# Side-chain replacements in a minibinder for a nematode ankyrin repeat protein

A tryptophan, its broad ring carried on a helix, is the landmark of this site on the target, an ankyrin repeat protein from Meloidogyne incognita. All structures and binding effects here are computed rather than measured, and may be mistaken.

Target sequence: MDIFMASSIGNYALVEEYILNNNELVNYKNKKGWTPIMYSAQSGNMDVCKLLLDNGANPELTNDVGKNANDLAVYWGHPPFN

Starting binder, 63 residues: SELEKEFEELYDYLEEEAKLYDKGAYLYLKNFPDVYDSLAEAIEKLKELKEYIEKKIEKAKNQ

Here is the predicted structure of the unmutated complex.
Amino acid sequence: MDIFMASSIGNYALVEEYILNNNELVNYKNKKGWTPIMYSAQSGNMDVCKLLLDNGANPELTNDVGKNANDLAVYWGHPPFN
Amino acid sequence: SELEKEFEELYDYLEEEAKLYDKGAYLYLKNFPDVYDSLAEAIEKLKELKEYIEKKIEKAKNQ
């Protein structure tokens, strides 16, 4: 499991553990430019989104198709955040 | 190759099961092949997701 997968499935405790072990993961982009908060936003895991924001996630970063976390939340029918 | 066959079988199984049991896992699988450096790494991550999904299925059957 990694922080991207944990964010997508909504495992708050595991995401928190990854952040505590390496806070730099909060804004890491995978090979497609996705950050952890993009995955939590796409899935509607708003508790994980807040956790990531409180730890310095930048929701304005964009993936390789130009979508940020709020774009993904709205596209999949979730309320925007920030 | 044998790794390609293993990946395809595992991916297809998980996509079908995640679609039924866990939207977040299903959505994660949409970009899955392209985010890992090797097929072996991708298979290992699918096995981790399989363990997660199978626990969800087992829990649902016990409800």

Each variant is built from and compared with the reference, the best design so far. Replacements are always in the binder, and carry forward only when a variant becomes the reference.

## Lys45Ile/Leu49Ser/Tyr52Trp

On binder helix 3, Lys45 forms a salt bridge with target Asp2, while Leu49 and Tyr52 rest against target Met5 and Ile9, respectively. What does replacing all three do?

Result: Predicted affinity is much lower, and no reliable binding pose emerges. Losing both a charge pair and leucine's nonpolar surface may be responsible, but the effects cannot be separated.

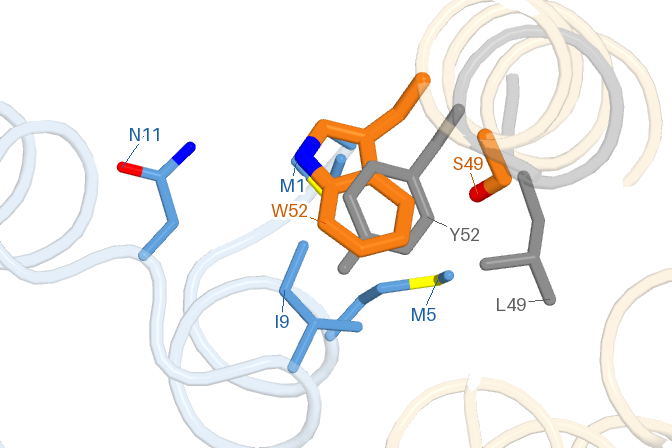
Tyr52Trp and Leu49Ser near target Met5 and Ile9, with old side chains gray, new ones orange and target residues blue. In every panel, a dashed line is a polar contact in that particular model; the text follows the consensus of the predictions, so the two can differ.

## Asp34Leu/Tyr36Asn/Tyr52Val

In the binder's loop, Asp34 lies against target Lys32, and Tyr36 grazes target Asp2, Met5 and Lys31. What if both change along with Tyr52, the partner of target Ile9?

Result: Predicted affinity is lower. Leu34 and Val52 keep their partners, while Asn36 only brushes target Lys31. Removing two rings may leave less surface buried.

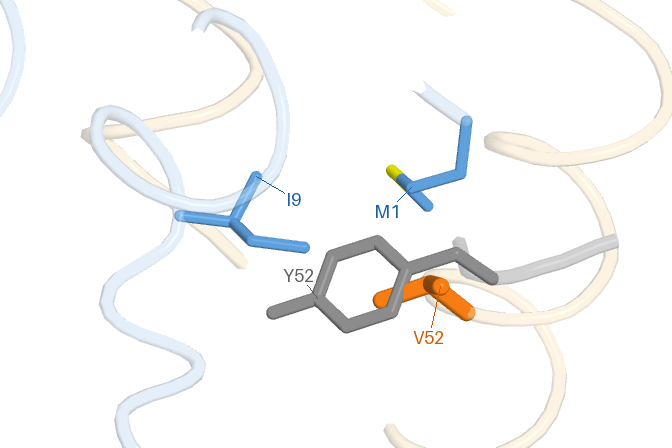
Tyr52Val beside target Met1 and Ile9.

## Gly24Ala

Gly24, on binder helix 2, makes a backbone hydrogen bond to target Ser8. What does adding a methyl group do?

Result: The variant has lower predicted affinity. The bond survives and binder Tyr36 gains one to target Asp2, so the contacts do not explain the decline.

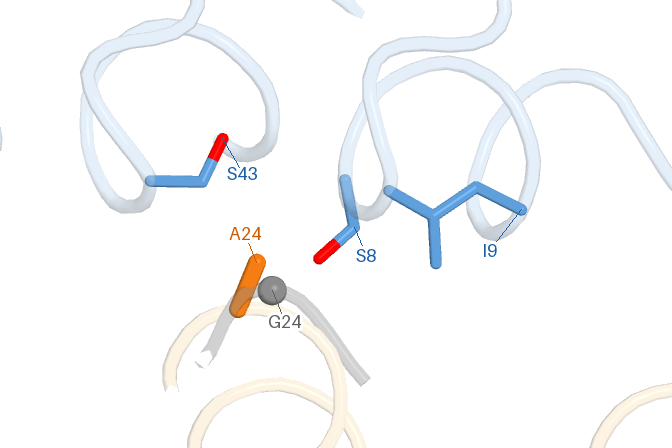
Gly24Ala among target Ser8, Ile9 and Ser43.

## Leu27Ile/Glu48Asp

Leu27 on helix 2 sits against target Gln42 and Trp76, and Glu48 on helix 3 hydrogen-bonds to the backbone of target Met1. How do two close chemical relatives fare?

Result: Predicted affinity is far lower, with no dependable pose. Isoleucine branches nearer the backbone and may fit this helical position poorly, though it is not tested alone.

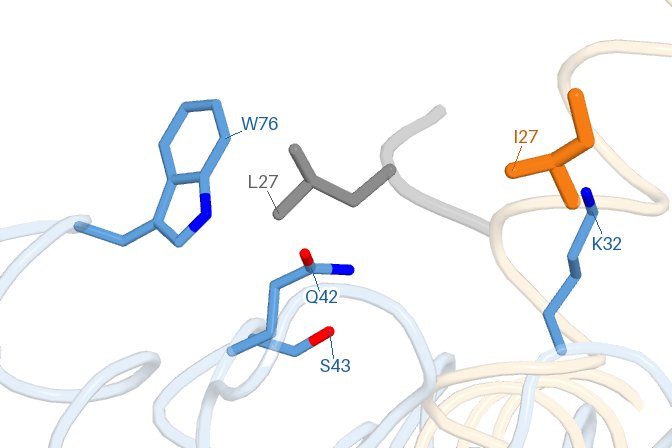
Leu27Ile overlaid on the reference pose, near target Gln42 and Trp76.

## Lys23Tyr/Tyr52Phe

Binder Lys23 skims target Trp76 and His78, and Tyr52 meets target Ile9. What happens when the first gains a ring and the second loses its hydroxyl?

Result: Predicted affinity is essentially unchanged, and the reference stays. Tyr23 only grazes target Trp76. Phe52 still covers target Ile9, suggesting that the hydroxyl is dispensable.

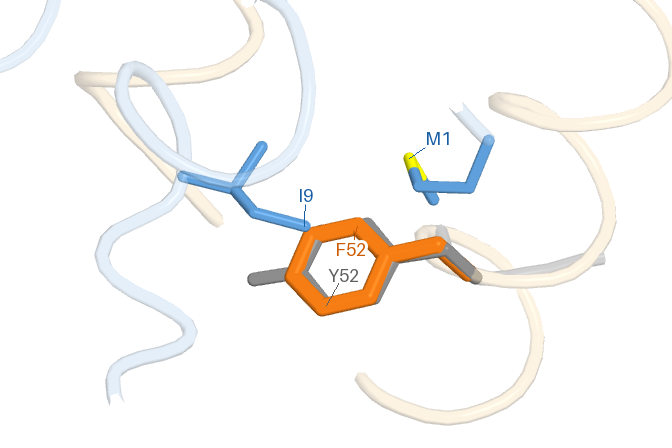
Tyr52Phe beside target Met1 and Ile9.

## Tyr36Glu

Binder Tyr36 has only glancing contact with target Asp2, Met5 and Lys31. How does an acid do here?

Result: Predicted affinity is lower. Glu36 merely brushes target Lys31, and binder Asp34 and Val35 lose their packing, although binder Asn31 gains contacts. Another negative charge may rearrange this already acidic loop.

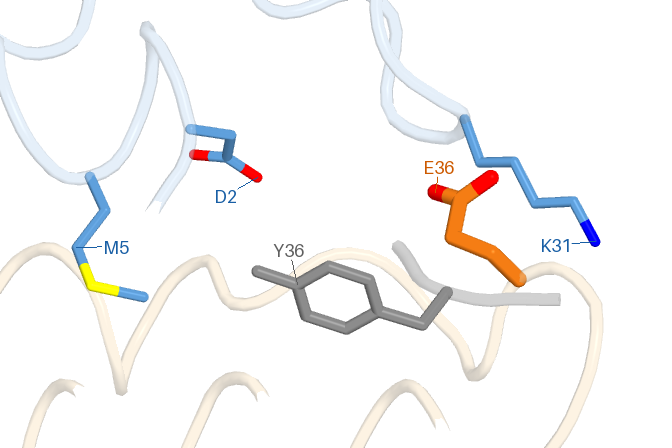
Tyr36Glu near target Asp2, Met5 and Lys31.

## Val35Ile/Lys45Arg/Glu48Gly

Loop residue Val35 nestles against target Asn30 and Lys32, while Lys45 and Glu48 engage target Asp2 and Met1. What comes of enlarging the first two and removing the third side chain?

Result: Lower affinity is predicted. Arg45 keeps the salt bridge and reaches target Met5, but Ile35 loses target Lys32 and Gly48 lacks the hydrogen bond. These losses plausibly outweigh the gain.

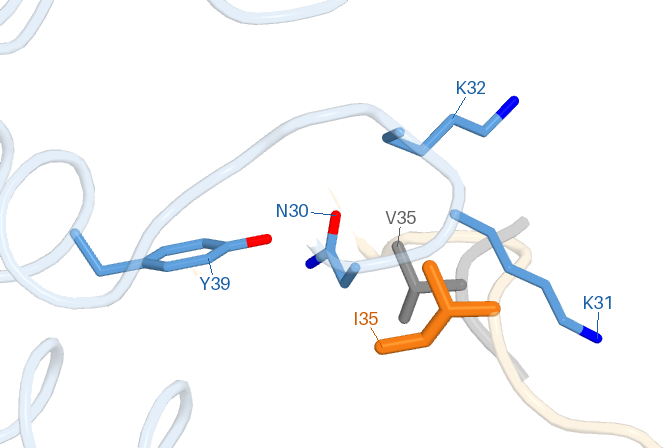
Val35Ile beside target Asn30 and Lys32.

## Val35Arg/Lys45Phe

Suppose Val35, against target Asn30 and Lys32, becomes positive, while Lys45, paired with target Asp2, becomes aromatic. What follows?

Result: Predicted affinity is much lower, and the binder cannot be placed with confidence. Repulsion from target Lys31 and Lys32 could contribute, as could removal of the salt bridge.

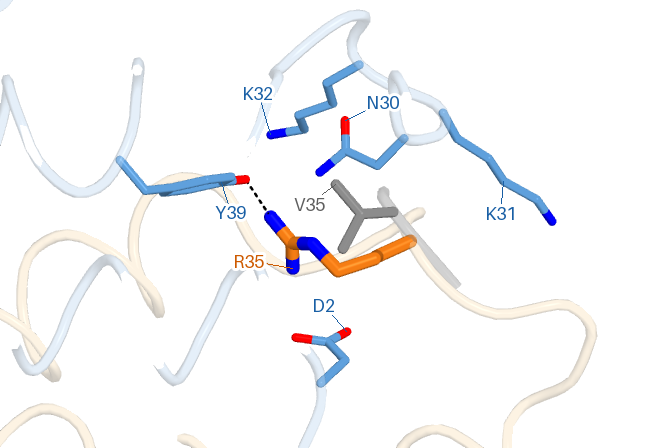
Val35Arg near target Asn30, Lys31 and Lys32.

## Gly24Gln/Tyr28Glu/Val35Tyr

Tyr28 on helix 2 contacts target Phe4, Met5, Ser8 and Tyr39. What if it turns acidic while Gly24, at target Ser8, and Val35, at target Asn30 and Lys32, both grow?

Result: This variant is far lower in predicted affinity and has no trustworthy pose. Burying a charge among largely nonpolar neighbors is probably costly, and either larger residue might clash.

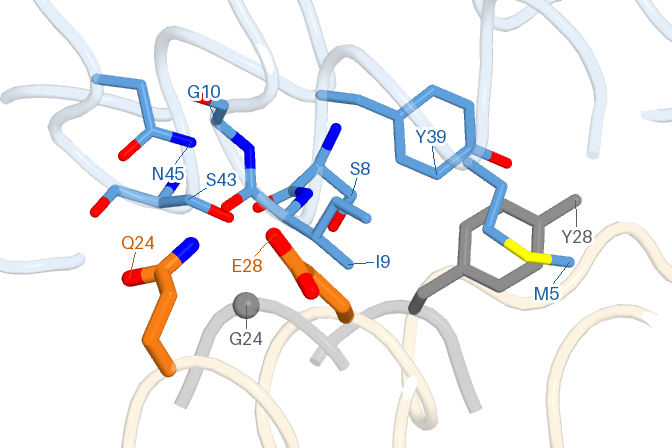
Tyr28Glu and Gly24Gln overlaid on the reference pose, near target Met5, Ser8 and Tyr39.

## Asp34Gly/Glu48Asp

Asp34 leans on target Lys32, and Glu48 bonds to the backbone of target Met1. What does trimming both do?

Result: Predicted affinity is higher, and this variant becomes the reference. Asp48 keeps the bond and also packs against target Met1, while Gly34 makes little contact. Binder Leu27, Asn31 and Tyr36 gain interactions with target Gln42, Trp34 and Asp2, respectively. Glycine may relax the loop, or the shorter acid may seat helix 3 closer.

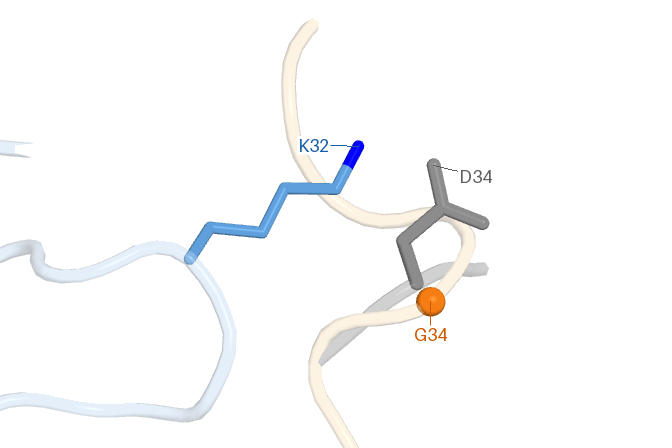
Asp34Gly beside target Lys32.

## Asp37Gln

Asp37 in the binder's loop forms a salt bridge with target Lys31. How does a neutral amide compare?

Result: Predicted affinity is much lower. Gln37 finds no lasting partner, and new backbone hydrogen bonds nearby do not compensate. The charge pair probably anchors the loop.

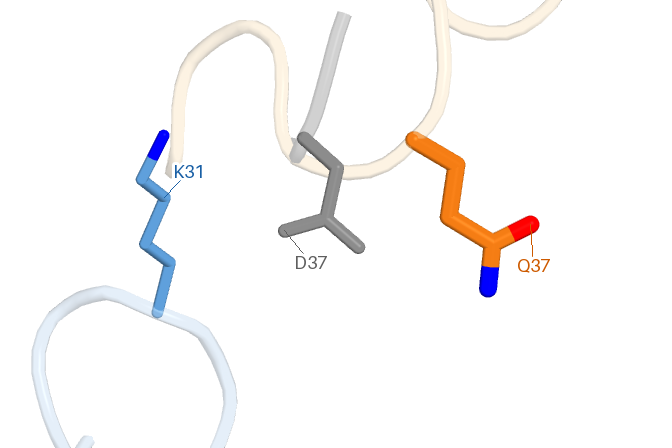
Asp37Gln beside target Lys31.

## Asp22Ala/Ala25Leu/Val35Ala

Asp22, just before helix 2, and Ala25, within it, both graze target Ile9, while Val35 rests on target Asn30. What is the effect of changing all three?

Result: Affinity is predicted to be far lower, with the pose uncertain. Leu25 may crowd a tight space, or Ala35 may leave a gap.

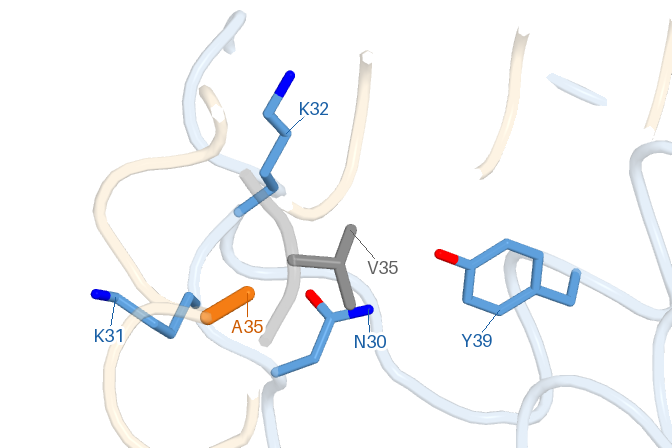
Val35Ala overlaid on the reference pose, near target Asn30 and Lys32.

## Tyr52Met

Tyr52 lays its ring against target Ile9. What happens with a flexible nonpolar chain instead?

Result: Predicted affinity is much lower. Met52 touches target Met1 and Ile9, while binder Lys30 leaves target Trp76. The contacts hardly explain so large a drop, but the earlier tolerance of phenylalanine suggests that a flat ring suits this spot.

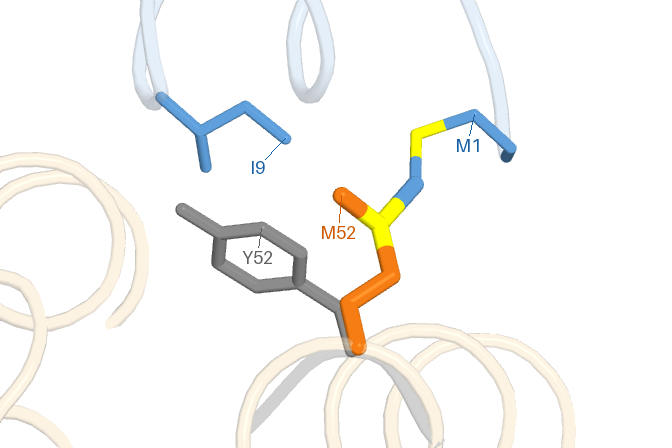
Tyr52Met beside target Met1 and Ile9.

## Val35Thr

Val35 contacts target Asn30. What does exchanging one methyl for a hydroxyl do?

Result: Higher predicted affinity makes this the reference. Thr35 contacts both target Asn30 and Lys32, and binder Asn31 gains a backbone hydrogen bond to target Lys32 and packing against target Tyr39, though some contacts elsewhere disappear. Threonine likely preserves valine's shape while better suiting the polar surroundings.

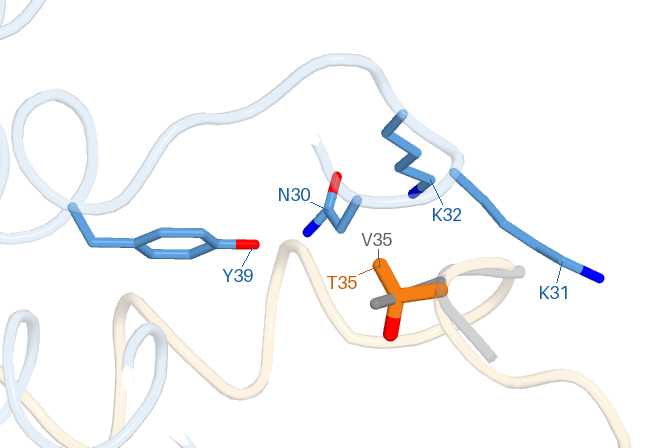
Val35Thr among target Asn30, Lys32 and Tyr39.

## Asn31Leu/Thr35Asp/Tyr36Asp

Asn31 on helix 2 hydrogen-bonds to target Lys32 and Tyr39 and touches target Trp34. Thr35 meets target Asn30 and Lys32, and Tyr36 skims target Lys31. How do a leucine and two acids fare?

Result: Predicted affinity is far lower. Leu31 packs without the hydrogen bonds, Asp35 nearly loses contact, and Asp36 settles against target Lys31. Binder Asp37 loses its salt bridge and sits near target Asp2, suggesting that excess negative charge displaces the loop.

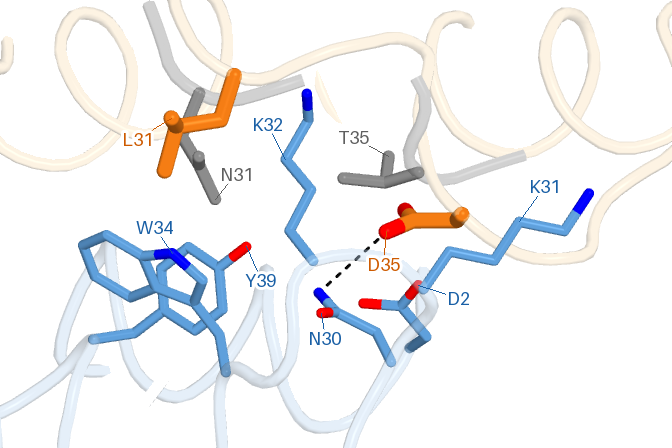
Asn31Leu and Thr35Asp near target Asn30, Lys32, Trp34 and Tyr39.

## Leu27Asn/Asp48Ser

Leu27 lies against target Gln42 and Trp76, and Asp48 holds target Met1. What do neutral polar residues bring?

Result: The pair gives lower predicted affinity. Ser48 keeps its position's contacts, whereas Asn27 trades target Trp76 for a hydrogen bond to target Ser43. Binder Asn31 also loses target Tyr39. Uncovering the tryptophan is a plausible cost.

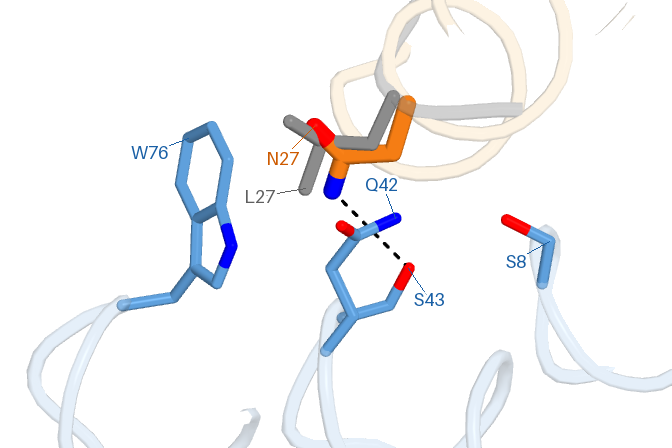
Leu27Asn among target Gln42, Ser43 and Trp76.

## Gly24Ala with Gly34, Thr35 and Asp48 in place

Gly24 still bonds through its backbone to target Ser8. How does alanine fare in this reference?

Result: Predicted affinity is about level, so glycine stays. The bond again persists, and alanine's earlier penalty apparently depends on the rest of the binder.

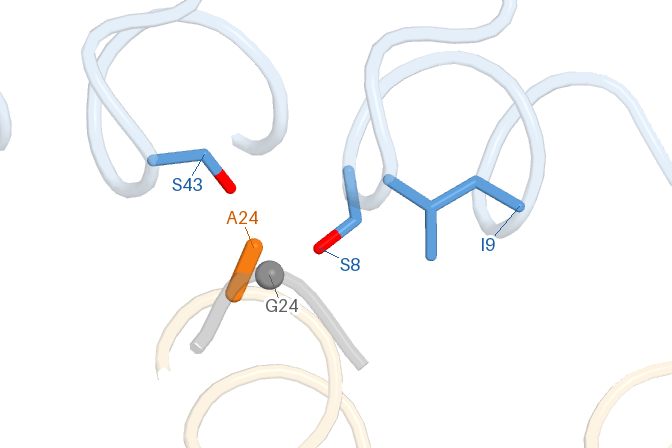
Gly24Ala near target Ser8, Ile9 and Ser43.

## Leu27Met/Thr35Ser

Leu27 meets target Gln42 and Trp76, and Thr35 meets target Asn30 and Lys32. What if both become unbranched?

Result: Much lower affinity is predicted. Met27 retains both partners and adds a backbone hydrogen bond to target Gln42, while Ser35 loses target Asn30. Branched shapes may fit more snugly, but the contacts explain the size of the fall poorly.

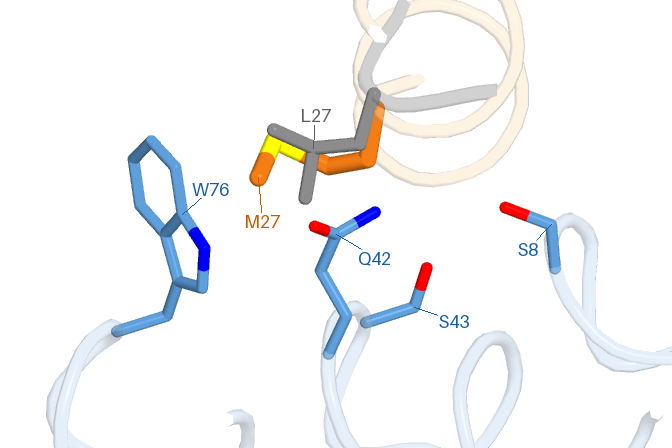
Leu27Met beside target Gln42 and Trp76.

## Gly24Ala/Lys30Leu/Lys45Met

Gly24 bonds to target Ser8, Lys30 on helix 2 has no stable target partner, and Lys45 pairs with target Asp2. What do three nonpolar replacements do?

Result: Predicted affinity is higher, and all three enter the reference. Ala24 keeps its bond, Leu30 remains without a steady partner, and Met45 exchanges the salt bridge for packing against target Asp2 and Met5. Binder Asn31 loses its hydrogen bonds to target Lys32 and Tyr39, and binder Tyr28 loses target Phe4. Added nonpolar burial or a steadier helix 2 may outweigh this, but no single replacement can be credited.

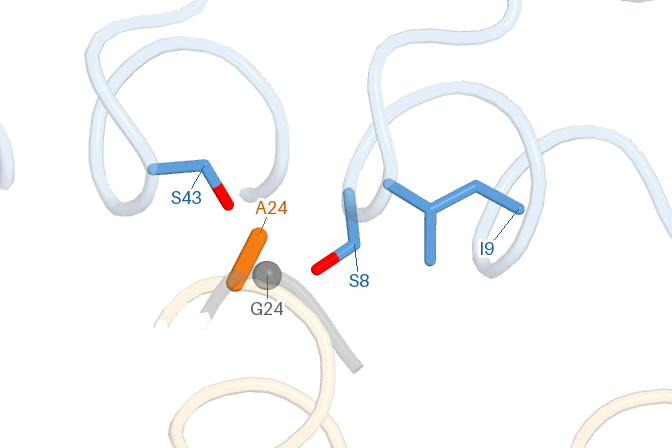
Gly24Ala alongside target Ser8, Ile9 and Ser43.

## Gly24Ala/Lys30Leu/Asp34Gly/Val35Thr/Lys45Met/Glu48Asp

These retained replacements make up the best design overall, whose predicted affinity is far higher than the starting binder's and whose interface is modelled with confidence.

Final sequence: SELEKEFEELYDYLEEEAKLYDKAAYLYLLNFPGTYDSLAEAIEMLKDLKEYIEKKIEKAKNQ

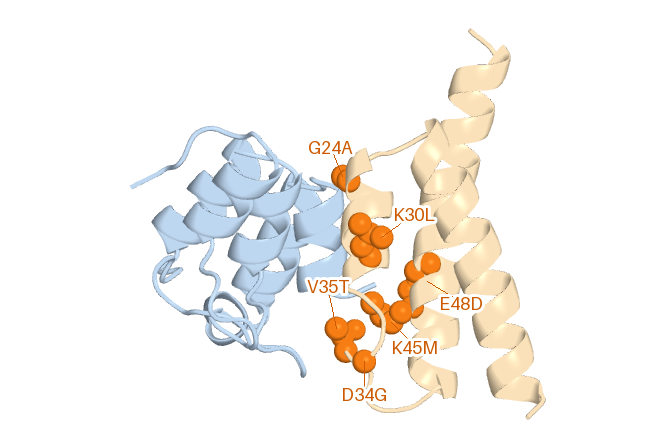
The final complex, with the target pale blue, the binder pale orange and side chains that differ from the start as orange spheres.

On binder helix 2, the predictions favor a small residue at 24 beside target Ser8, leucine at 27 against target Gln42 and Trp76, tyrosine at 28 over target Met5 and Tyr39, and asparagine at 31 by target Trp34.

In the binder's loop, single replacements give the clearest evidence, supporting threonine at 35 against target Asn30 and Lys32, and aspartate at 37 opposite target Lys31. Glycine at 34 is favored jointly with aspartate at 48, which caps target Met1's backbone with a hydrogen bond from helix 3. That helix also offers Met45 and Leu49 to target Met5, and a tyrosine or phenylalanine ring at 52 to target Ile9.

The predictions disfavor neutralizing binder position 37, adding an acid at 36 and putting methionine at 52. Variants that replace binder Leu27, Tyr28 or Leu49, or enlarge position 35, also have lower predicted affinity, although those changes appear only in combination with others.